The binder covers a surface of a bacterial four-helix bundle protein made up of the N-terminal tail and neighbouring helices, where leucines and a glycine lie among polar and charged side chains.

Target sequence: MEKIQRFEQLIAWQKAHAFVLEIYRITRDFPREEMYGMTNQLRRAAVSAPANIAEGFKRRSPQEKARFYNIAQASLEEARYYLILAGDLEFVVVPQALTNLADEVARLLSGLVTSVNDSQ

Starting sequence of the 66-residue minibinder: SEEVSEEELEEIKEVAKIAFISVYQVRGDGELPTLSNVVSFAKAYAPDLNPEAMEKAAAEVVEEYQ

A model of the two together, with the target as the first chain:
């Protein structure tokens, strides 16, 4: 297998990035009064997940990798909460595919954290 | 344990592949994942899938790259 040199090659990053793209798509039509409220908060939390995966990839120590992957986990959970809220407030009918993608990212992050902790 | 459905078995095989690739990617040192590495990832990634079938699928993936 070829060595991985860039974070774009990580399955976890690819799925997290796809999640961010969908978040931007569905929030485009959120109420305009939410531009600096829920729309902003959801987008920020979503972006943080792949950003922290990318940063953790470049860290050398297992402890530093785990720290950034844990931040990505927490940010993803925050975004999942905002999706639930957006659906309950009827800003959007949250597509099942988007919920499934968030679940997959969460599971990939769990695997990454476990793998990094096992290497110690 | 109960018999694993065709659908669950297909999912287990896919999870084992994802686990193998992801462990290889996160280590970044060029070393191939061990069976233990793959099983640990797979358990964290998909804890509800049959564990004996998962270990077998993980072993097959690891063997494939040796």
């Amino acid at each position: 297998m070829e060595k991985i040199q860039r974070f774009e090659q990580l399955i976890a990053w690819q799925k997290a990035h796809a999640f961010v793209l969908e978040i931007y798509r569905i929030t485009r039509d959120f109420p305009r009064e939410e531009m600096y409220g829920m729309t902003n908060q959801l987008r920020r939390a979503a972006v943080s997940a792949p950003a922290n995966i990318a940063e953790g990839f470049k860290r050398r120590s297992p402890q530093e990798k785990a720290r950034f992957y844990n931040i990505a986990q927490a940010s993803l959970e925050e975004a999942r909460y905002y999706l639930i809220l957006a659906g309950d407030l009827e800003f959007v009918v949250v597509p099942q595919a988007l919920t499934n993608l968030a679940d997959e990212v969460a599971r990939l992050l769990s695997g990454l954290v476990t793998s990094v902790n096992d290497s110690q | 344990s109960e018999e694993v459905s065709e659908e669950e078995l297909e999912e287990i095989k896919e999870v084992a592949k994802i686990a193998f690739i992801s462990v290889y990617q996160v280590r970044g040192d060029g070393e191939l994942p061990t069976l233990s590495n793959v099983v640990s990832f797979a358990k964290a990634y998909a804890p509800d899938l049959n564990p004996e079938a998962m270990e077998k699928a993980a072993a097959e993936v690891v063997e494939e790259y040796q």

All structures and binding effects here are computed, not measured. Each mutant is built on and compared with the running best, initially the starting design. Residues belong to the binder unless marked as the target's.

## Mutant 1

Tyr24 lies against target Met1, Glu2 and Lys3, hydrogen-bonding to the tail's backbone. What does arginine in place of Tyr24 do?

Result: The mutation is expected to help and enters the running best. Arg24 has no lasting contact, and Phe20 and Tyr65 leave target Met1, but Ser36, Asn37 and Ser40 gain contacts with target Asp118. The benefit may come from better seating of the binder's second helix.

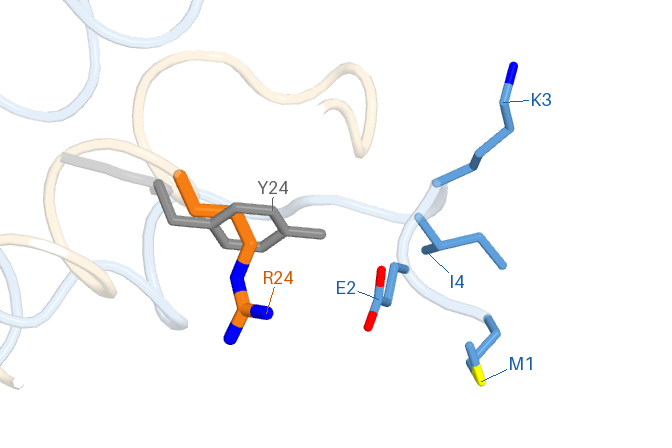
Arginine in place of Tyr24 near target Met1 to Ile4, with the old side chain gray, the new orange and target residues blue. Dashes in these pictures mark polar contacts in a single prediction; the discussion ignores those that don't recur across predictions.

## Mutant 2

Gln25 hydrogen-bonds to the backbone of target Gln9 and Ile11, Phe41 covers target Leu108, Gly111, Leu112 and Ser115, and Arg27 and Leu32 lack steady contacts. What follows from glutamate in place of Gln25, asparagine in place of Arg27, phenylalanine in place of Leu32 and leucine in place of Phe41?

Result: Binding is far less likely, by the model, and no reliable pose emerges. Losing glutamine's hydrogen-bond donor or the Phe41 ring could be responsible.

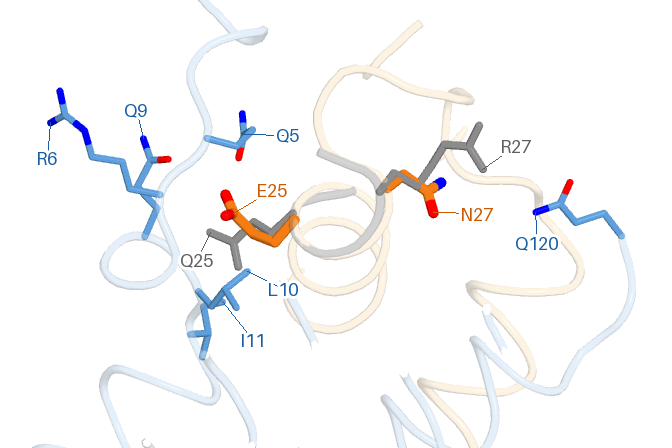
Glu25 and Asn27 overlaid on the earlier pose, near target Gln9, Leu10 and Ile11.

## Mutant 3

Asn37 hydrogen-bonds to target Asp118, and Phe41 rests on the leucine patch around target Gly111. How do aspartate in place of Asn37 and glutamate in place of Phe41 fare?

Result: They are expected to hurt badly, leaving the binder's placement uncertain. One new negative charge probably faces another, while the second meets a nonpolar surface.

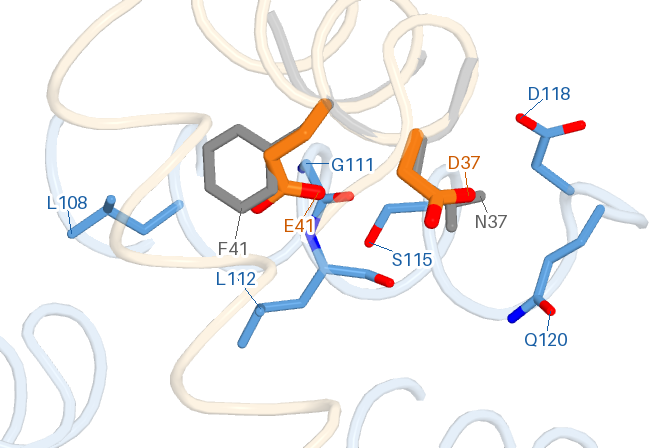
Glu41 and Asp37 overlaid on the earlier pose, near target Leu108, Leu112 and Asp118.

## Mutant 4

Val23 grazes target Ser115, and Ala44 sits against target Ser110 and Thr114. What happens with histidine in place of Val23 and threonine in place of Ala44?

Result: The model finds this mutant much less likely to bind and cannot place it confidently. Either larger side chain might crowd the target helix.

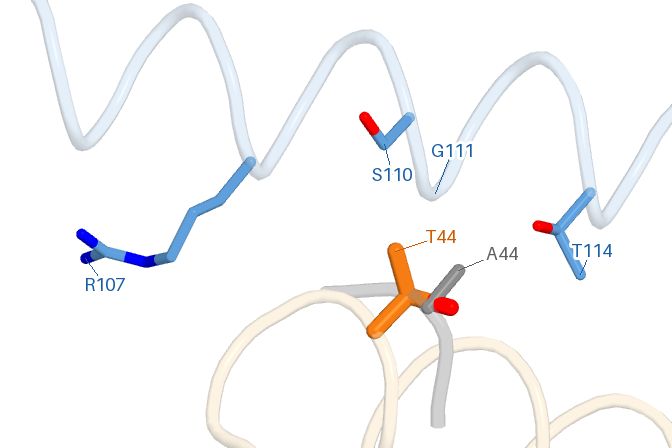
Threonine in place of Ala44, near target Ser110 and Thr114.

## Mutant 5

Ser1 has no stable contact, Ser36 and Asn37 hydrogen-bond to target Asp118, and Ala44 meets target Ser110 and Thr114. What about glutamate in place of Ser1, aspartate in place of Ser36, glutamine in place of Asn37 and serine in place of Ala44?

Result: The set is expected to hurt greatly. Ser44 hydrogen-bonds to target Ser110 and Thr114, and Gln37 touches target Ser119, but positions 36 and 37 release target Asp118. Repulsion of Asp36 by that aspartate is a plausible cause.

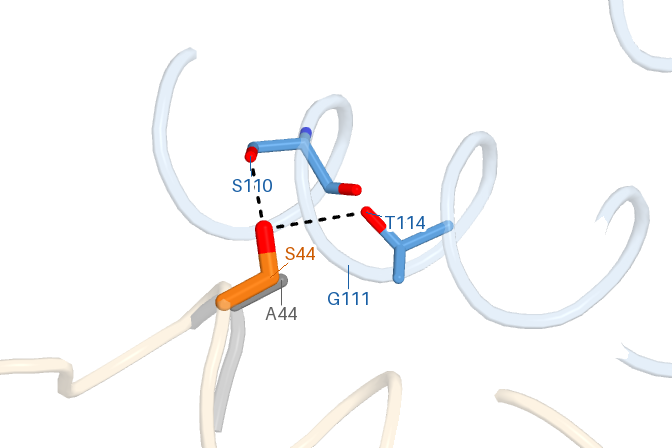
Serine in place of Ala44, near target Ser110, Gly111 and Thr114.

## Mutant 6

Val26 touches target Leu112, and its backbone hydrogen-bonds to target Lys65. What does isoleucine in place of Val26 do?

Result: Predicted binding is about the same, so the running best stands. Both contacts persist, suggesting that the extra carbon fits but adds little.

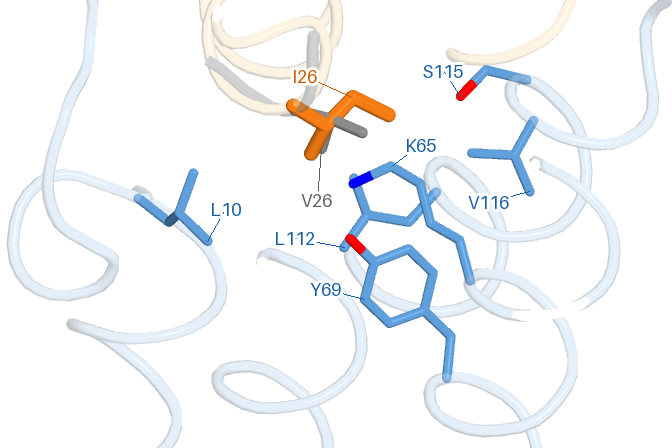
Isoleucine in place of Val26, near target Lys65 and Leu112.

## Mutant 7

Gly30, in a loop, has no regular partner, while Asn37 bonds to target Asp118. How do alanine in place of Gly30 and tyrosine in place of Asn37 fare?

Result: By the model, binding becomes far less likely. Tyr37 leans on target Asp118 without a hydrogen bond, and Ser36 and Ser40 lose contacts there. The bulky ring may displace its neighbours.

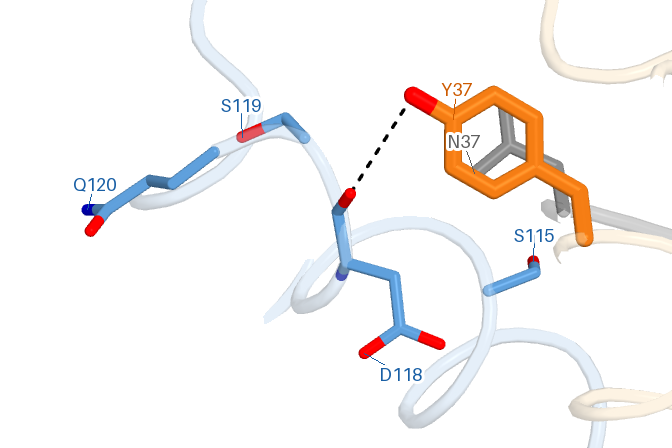
Tyrosine in place of Asn37, near target Asp118 and Ser119.

## Mutant 8

Val26 contacts target Lys65 and Leu112, and Ala44 contacts target Ser110 and Thr114. What comes of alanine in place of Val26 and glycine in place of Ala44?

Result: This mutant is more likely to bind, by the model, and becomes the running best. Ala26 keeps only its backbone bond to target Lys65, while the Gly44 backbone hydrogen-bonds to target Ser110. Glycine may let the helices approach more closely, though neither mutation is tested alone.

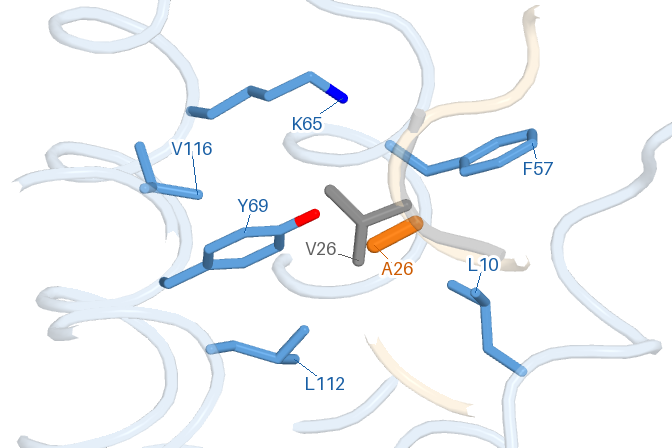
Alanine in place of Val26, near target Lys65, Tyr69 and Leu112.

## Mutant 9

Gly28 skims target Lys3, Gln5 and Phe57, Asn37 bonds to target Asp118, and Phe41 covers the leucine patch. Tyr45 hydrogen-bonds to target Glu104 and lies along target Arg107 and Leu108. What follows from alanine in place of Gly28, lysine in place of Asn37, methionine in place of Phe41 and serine in place of Tyr45?

Result: Together they are expected to hurt severely, and no dependable complex is predicted. Removing both aromatic rings probably strips away much of the packing.

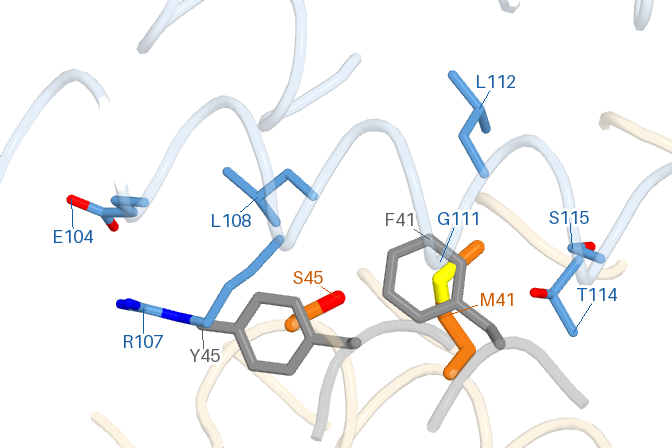
Met41 and Ser45 as replacements, near target Glu104, Leu108 and Leu112.

## Mutant 10

Asn37 hydrogen-bonds to target Asp118. What does glutamine in place of Asn37 do alone?

Result: The mutation is expected to be roughly neutral and is not kept. Gln37 only brushes target Ser115, Asp118 and Ser119, so this hydrogen bond seems dispensable.

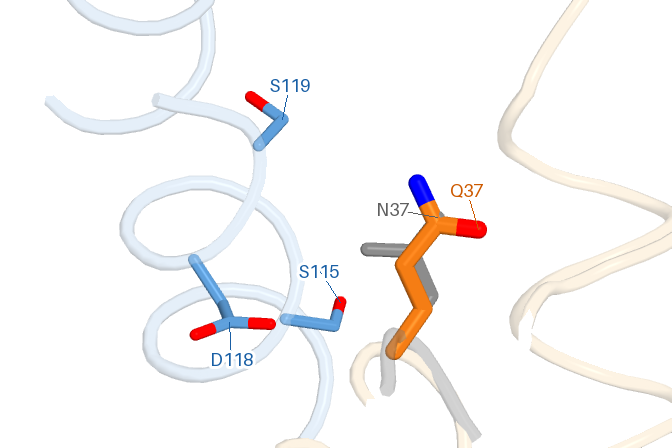
Glutamine in place of Asn37, near target Ser115, Asp118 and Ser119.

## Mutant 11

Ser22 lightly contacts target Ile11, Leu108 and Leu112. How does valine in place of Ser22 fare?

Result: The mutant is much less likely to bind, by the model. Val22 nestles against target Ile11 and Leu112, and the Tyr45 backbone bonds to target Arg107, yet Ser36 and Asn37 lose their bonds to target Asp118. The local packing does not explain the outcome; a shift in the binder's seating might.

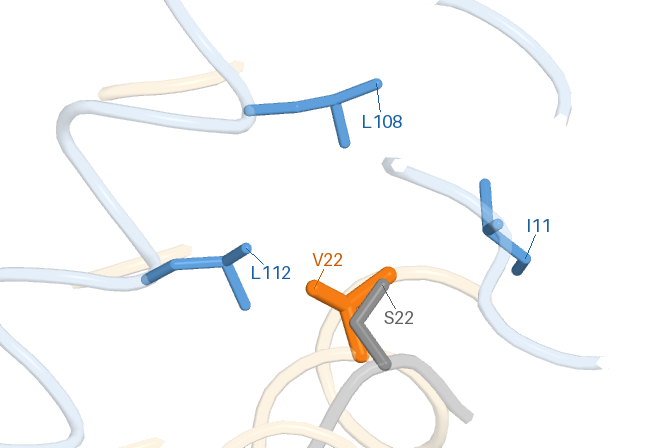
Valine in place of Ser22, near target Ile11, Leu108 and Leu112.

## Mutant 12

Gln25 bonds to the backbone of target Gln9 and Ile11, Asp29 grazes target Lys3, Ser36 bonds to target Asp118, and Gly44 to target Ser110. What about aspartate in place of Gln25, histidine in place of Asp29, threonine in place of Ser36 and tyrosine in place of Gly44?

Result: The combination is expected to hurt greatly. Asp25 bonds to target Gln9, His29 bonds to target Gln5, and Tyr44 rests on target Ser110 and Thr114, but the original hydrogen bonds disappear. Aspartate may be too short, and tyrosine may wedge the helices apart.

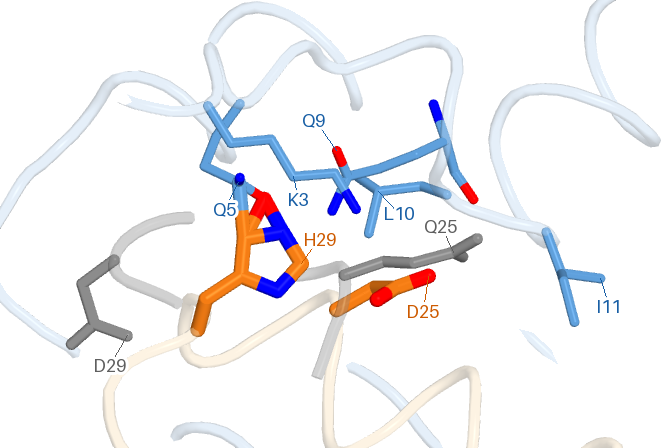
Asp25 and His29 as replacements, near target Gln5, Gln9 and Ile11.

## Mutant 13

Ser40 hydrogen-bonds to target Thr114 and Asp118, and Tyr45 to target Glu104. What happens with proline in place of Ser40 and histidine in place of Tyr45?

Result: Binding is far less likely, by the model, with no trustworthy pose. Proline probably distorts the binder's second helix, and histidine has less reach than tyrosine.

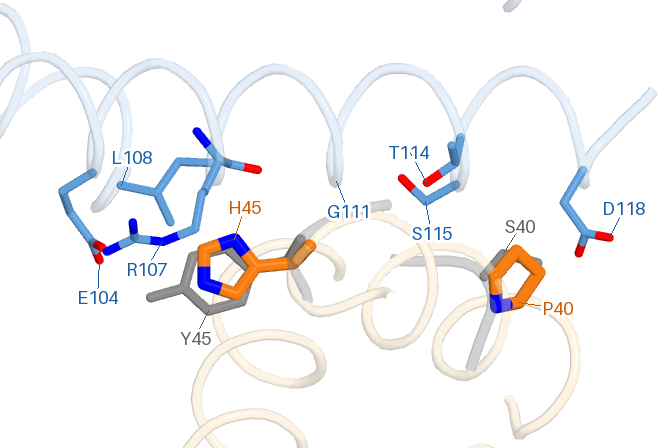
His45 and Pro40 overlaid on the earlier pose, near target Glu104, Thr114 and Asp118.

## Mutant 14

Asp29 just reaches target Lys3, and Phe41 covers the leucine patch. How do tyrosine in place of Asp29 and methionine in place of Phe41 fare?

Result: The pair is expected to hurt badly, and the pose becomes uncertain. Flexible methionine may be a poor substitute for a flat ring over target Gly111, although Tyr29 could contribute.

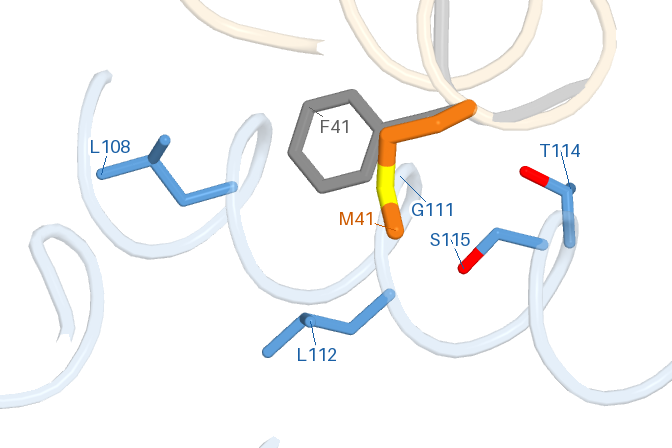
Methionine in place of Phe41, overlaid on the earlier pose near target Leu108, Gly111 and Leu112.

## Mutant 15

Ile21 touches target Ile11, and Tyr45 spans target Glu104, Arg107 and Leu108. What comes of leucine in place of Ile21 and tryptophan in place of Tyr45?

Result: The model makes binding much less likely. Leu21 retains its contact, and Trp45 stays on target Arg107 and Leu108, adding a backbone bond to the arginine, but leaves target Glu104. The missing tyrosine hydroxyl may be the cost.

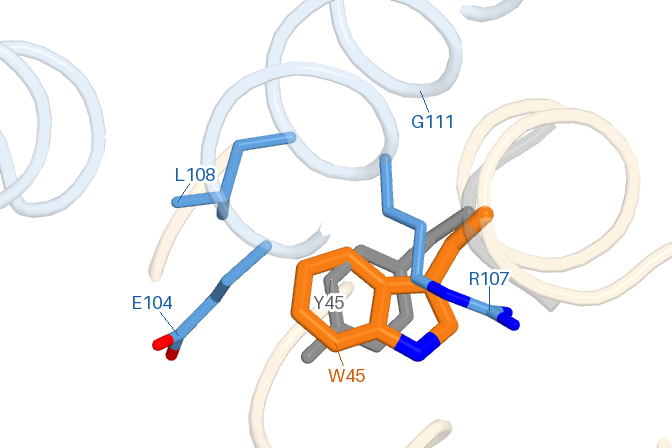
Tryptophan in place of Tyr45, near target Glu104, Arg107 and Leu108.

## Mutant 16

Ser36 hydrogen-bonds to target Asp118, and Tyr45 to target Glu104. What do phenylalanine in place of Ser36 and tryptophan in place of Tyr45 do?

Result: They are expected to hurt severely, and the binder finds no convincing position. Losing both hydroxyls may loosen both ends of its second helix.

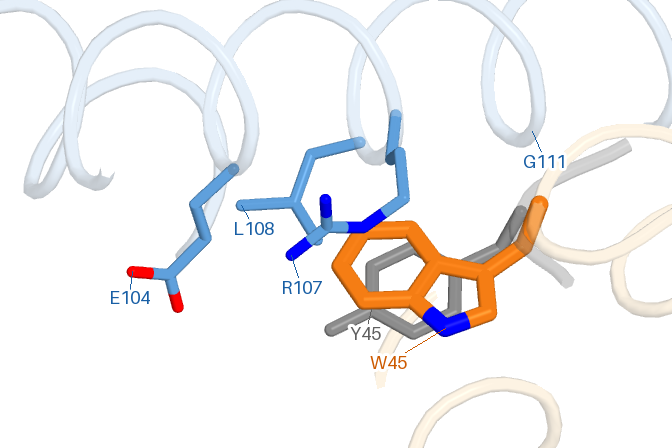
Tryptophan in place of Tyr45, beside target Glu104, Arg107, Leu108 and Gly111.

## Mutant 17

Arg27, at the end of the first helix, has no sustained target contact. What does leucine in place of Arg27 do?

Result: Binding is about as likely as before, by the model, and the running best is unchanged. Leu27 also lacks a partner, which probably explains the indifference.

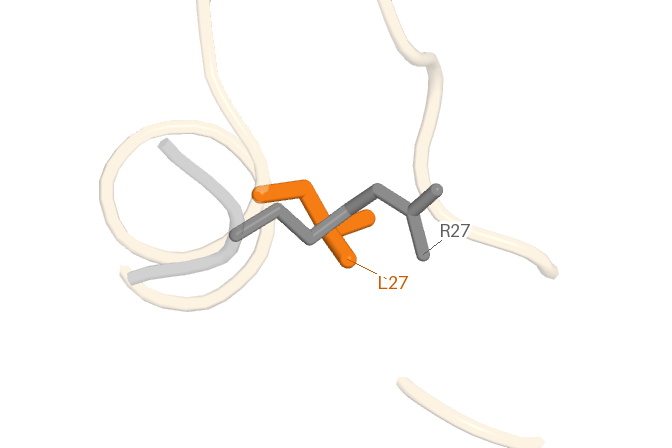
Leucine in place of Arg27, with no target residue close enough to draw.

## Mutant 18

Ser22 grazes target Ile11, Leu108 and Leu112, Arg24 and Arg27 lack steady contacts, and Ser36 bonds to target Asp118. What follows from threonine in place of Ser22, tyrosine in place of Arg24, leucine in place of Arg27 and lysine in place of Ser36?

Result: The set is expected to help, and all four mutations enter the running best. Thr22 rests on target Leu112, while Lys36 lies against target Asp118 and bonds to its backbone. Tyr24 covers target Met1, Glu2 and Ile4, bonding to the glutamate's backbone, and Phe20 and Tyr65 return to target Met1. Gln25 takes over from Ile21 against target Ile11, and Asn37 loses its hydrogen bond.

Holding the tail while placing a positive charge by target Asp118 may explain the gain, but no mutation can be credited alone. Threonine resembles valine in shape, so its hydroxyl or the accompanying mutations may account for the contrast with mutant 11.

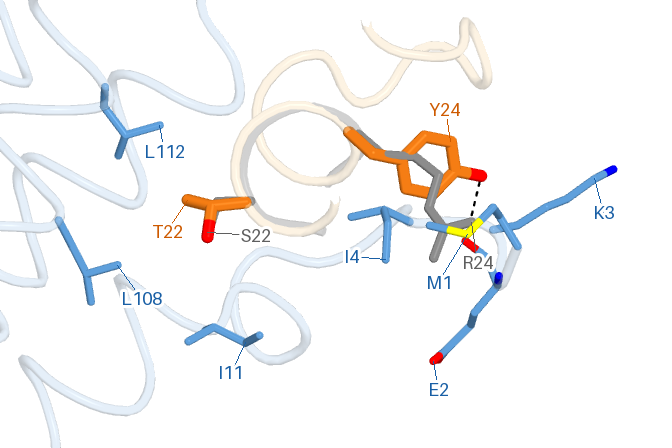
Tyr24 and Thr22 as replacements, near target Met1, Glu2, Ile4 and Leu112.

## Mutant 19

Gly44 bonds through its backbone to target Ser110, and Tyr45 contacts target Glu104, Arg107 and Leu108. How do histidine in place of Gly44 and histidine in place of Tyr45 fare?

Result: The mutant is far less likely to bind, by the model, and cannot be placed reliably. Crowding at position 44 and loss of the tyrosine's contacts are both plausible causes.

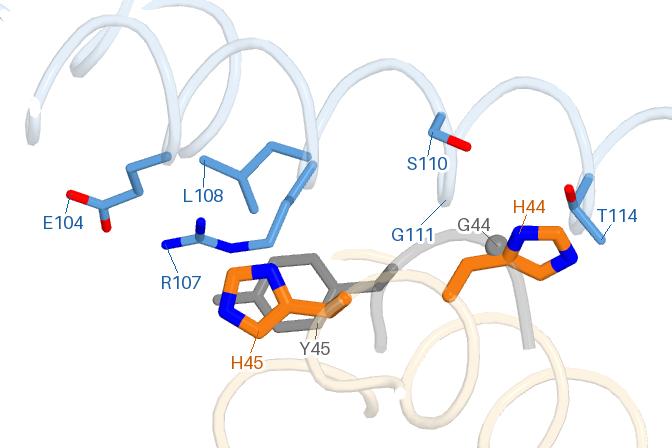
His44 and His45 as replacements, near target Glu104, Arg107 and Ser110.

## What the target wants

The overall best is mutant 18, which has a confidently predicted interface and is far more likely to bind than the starting design, by the model. It carries Thr22, Ala26, Leu27, Lys36 and Gly44, with the original Tyr24 restored.

Final sequence: SEEVSEEELEEIKEVAKIAFITVYQALGDGELPTLKNVVSFAKGYAPDLNPEAMEKAAAEVVEEYQ

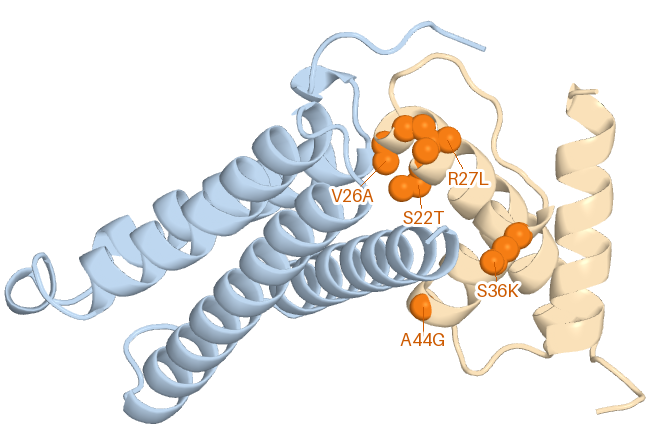
The final complex, with the target pale blue, the binder pale orange and side chains that differ from the start as orange spheres.

The predictions favor two aromatic anchors on the binder's second helix: Phe41 over target Gly111 and its flanking leucines, and Tyr45 reaching target Glu104. Beside them, they favor a minimal residue at position 44, with Ser40 and serine or lysine at position 36 facing target Asp118. On the first helix, they favor Gln25 bonding to the target's backbone, a small hydroxyl-bearing residue at position 22, and an aliphatic residue at position 26 whose backbone meets target Lys65. Phe20, Tyr24 and Tyr65 hold the target's tail in the final model, although that grip appears optional.

The predictions disfavor acidic side chains near target Asp118 or the leucine patch, aromatic rings at positions 36, 37 and 44, valine at position 22, proline within the second helix, and replacement of Gln25, Phe41 or Tyr45. Most of these preferences come from combined mutations, so each position's share remains an inference.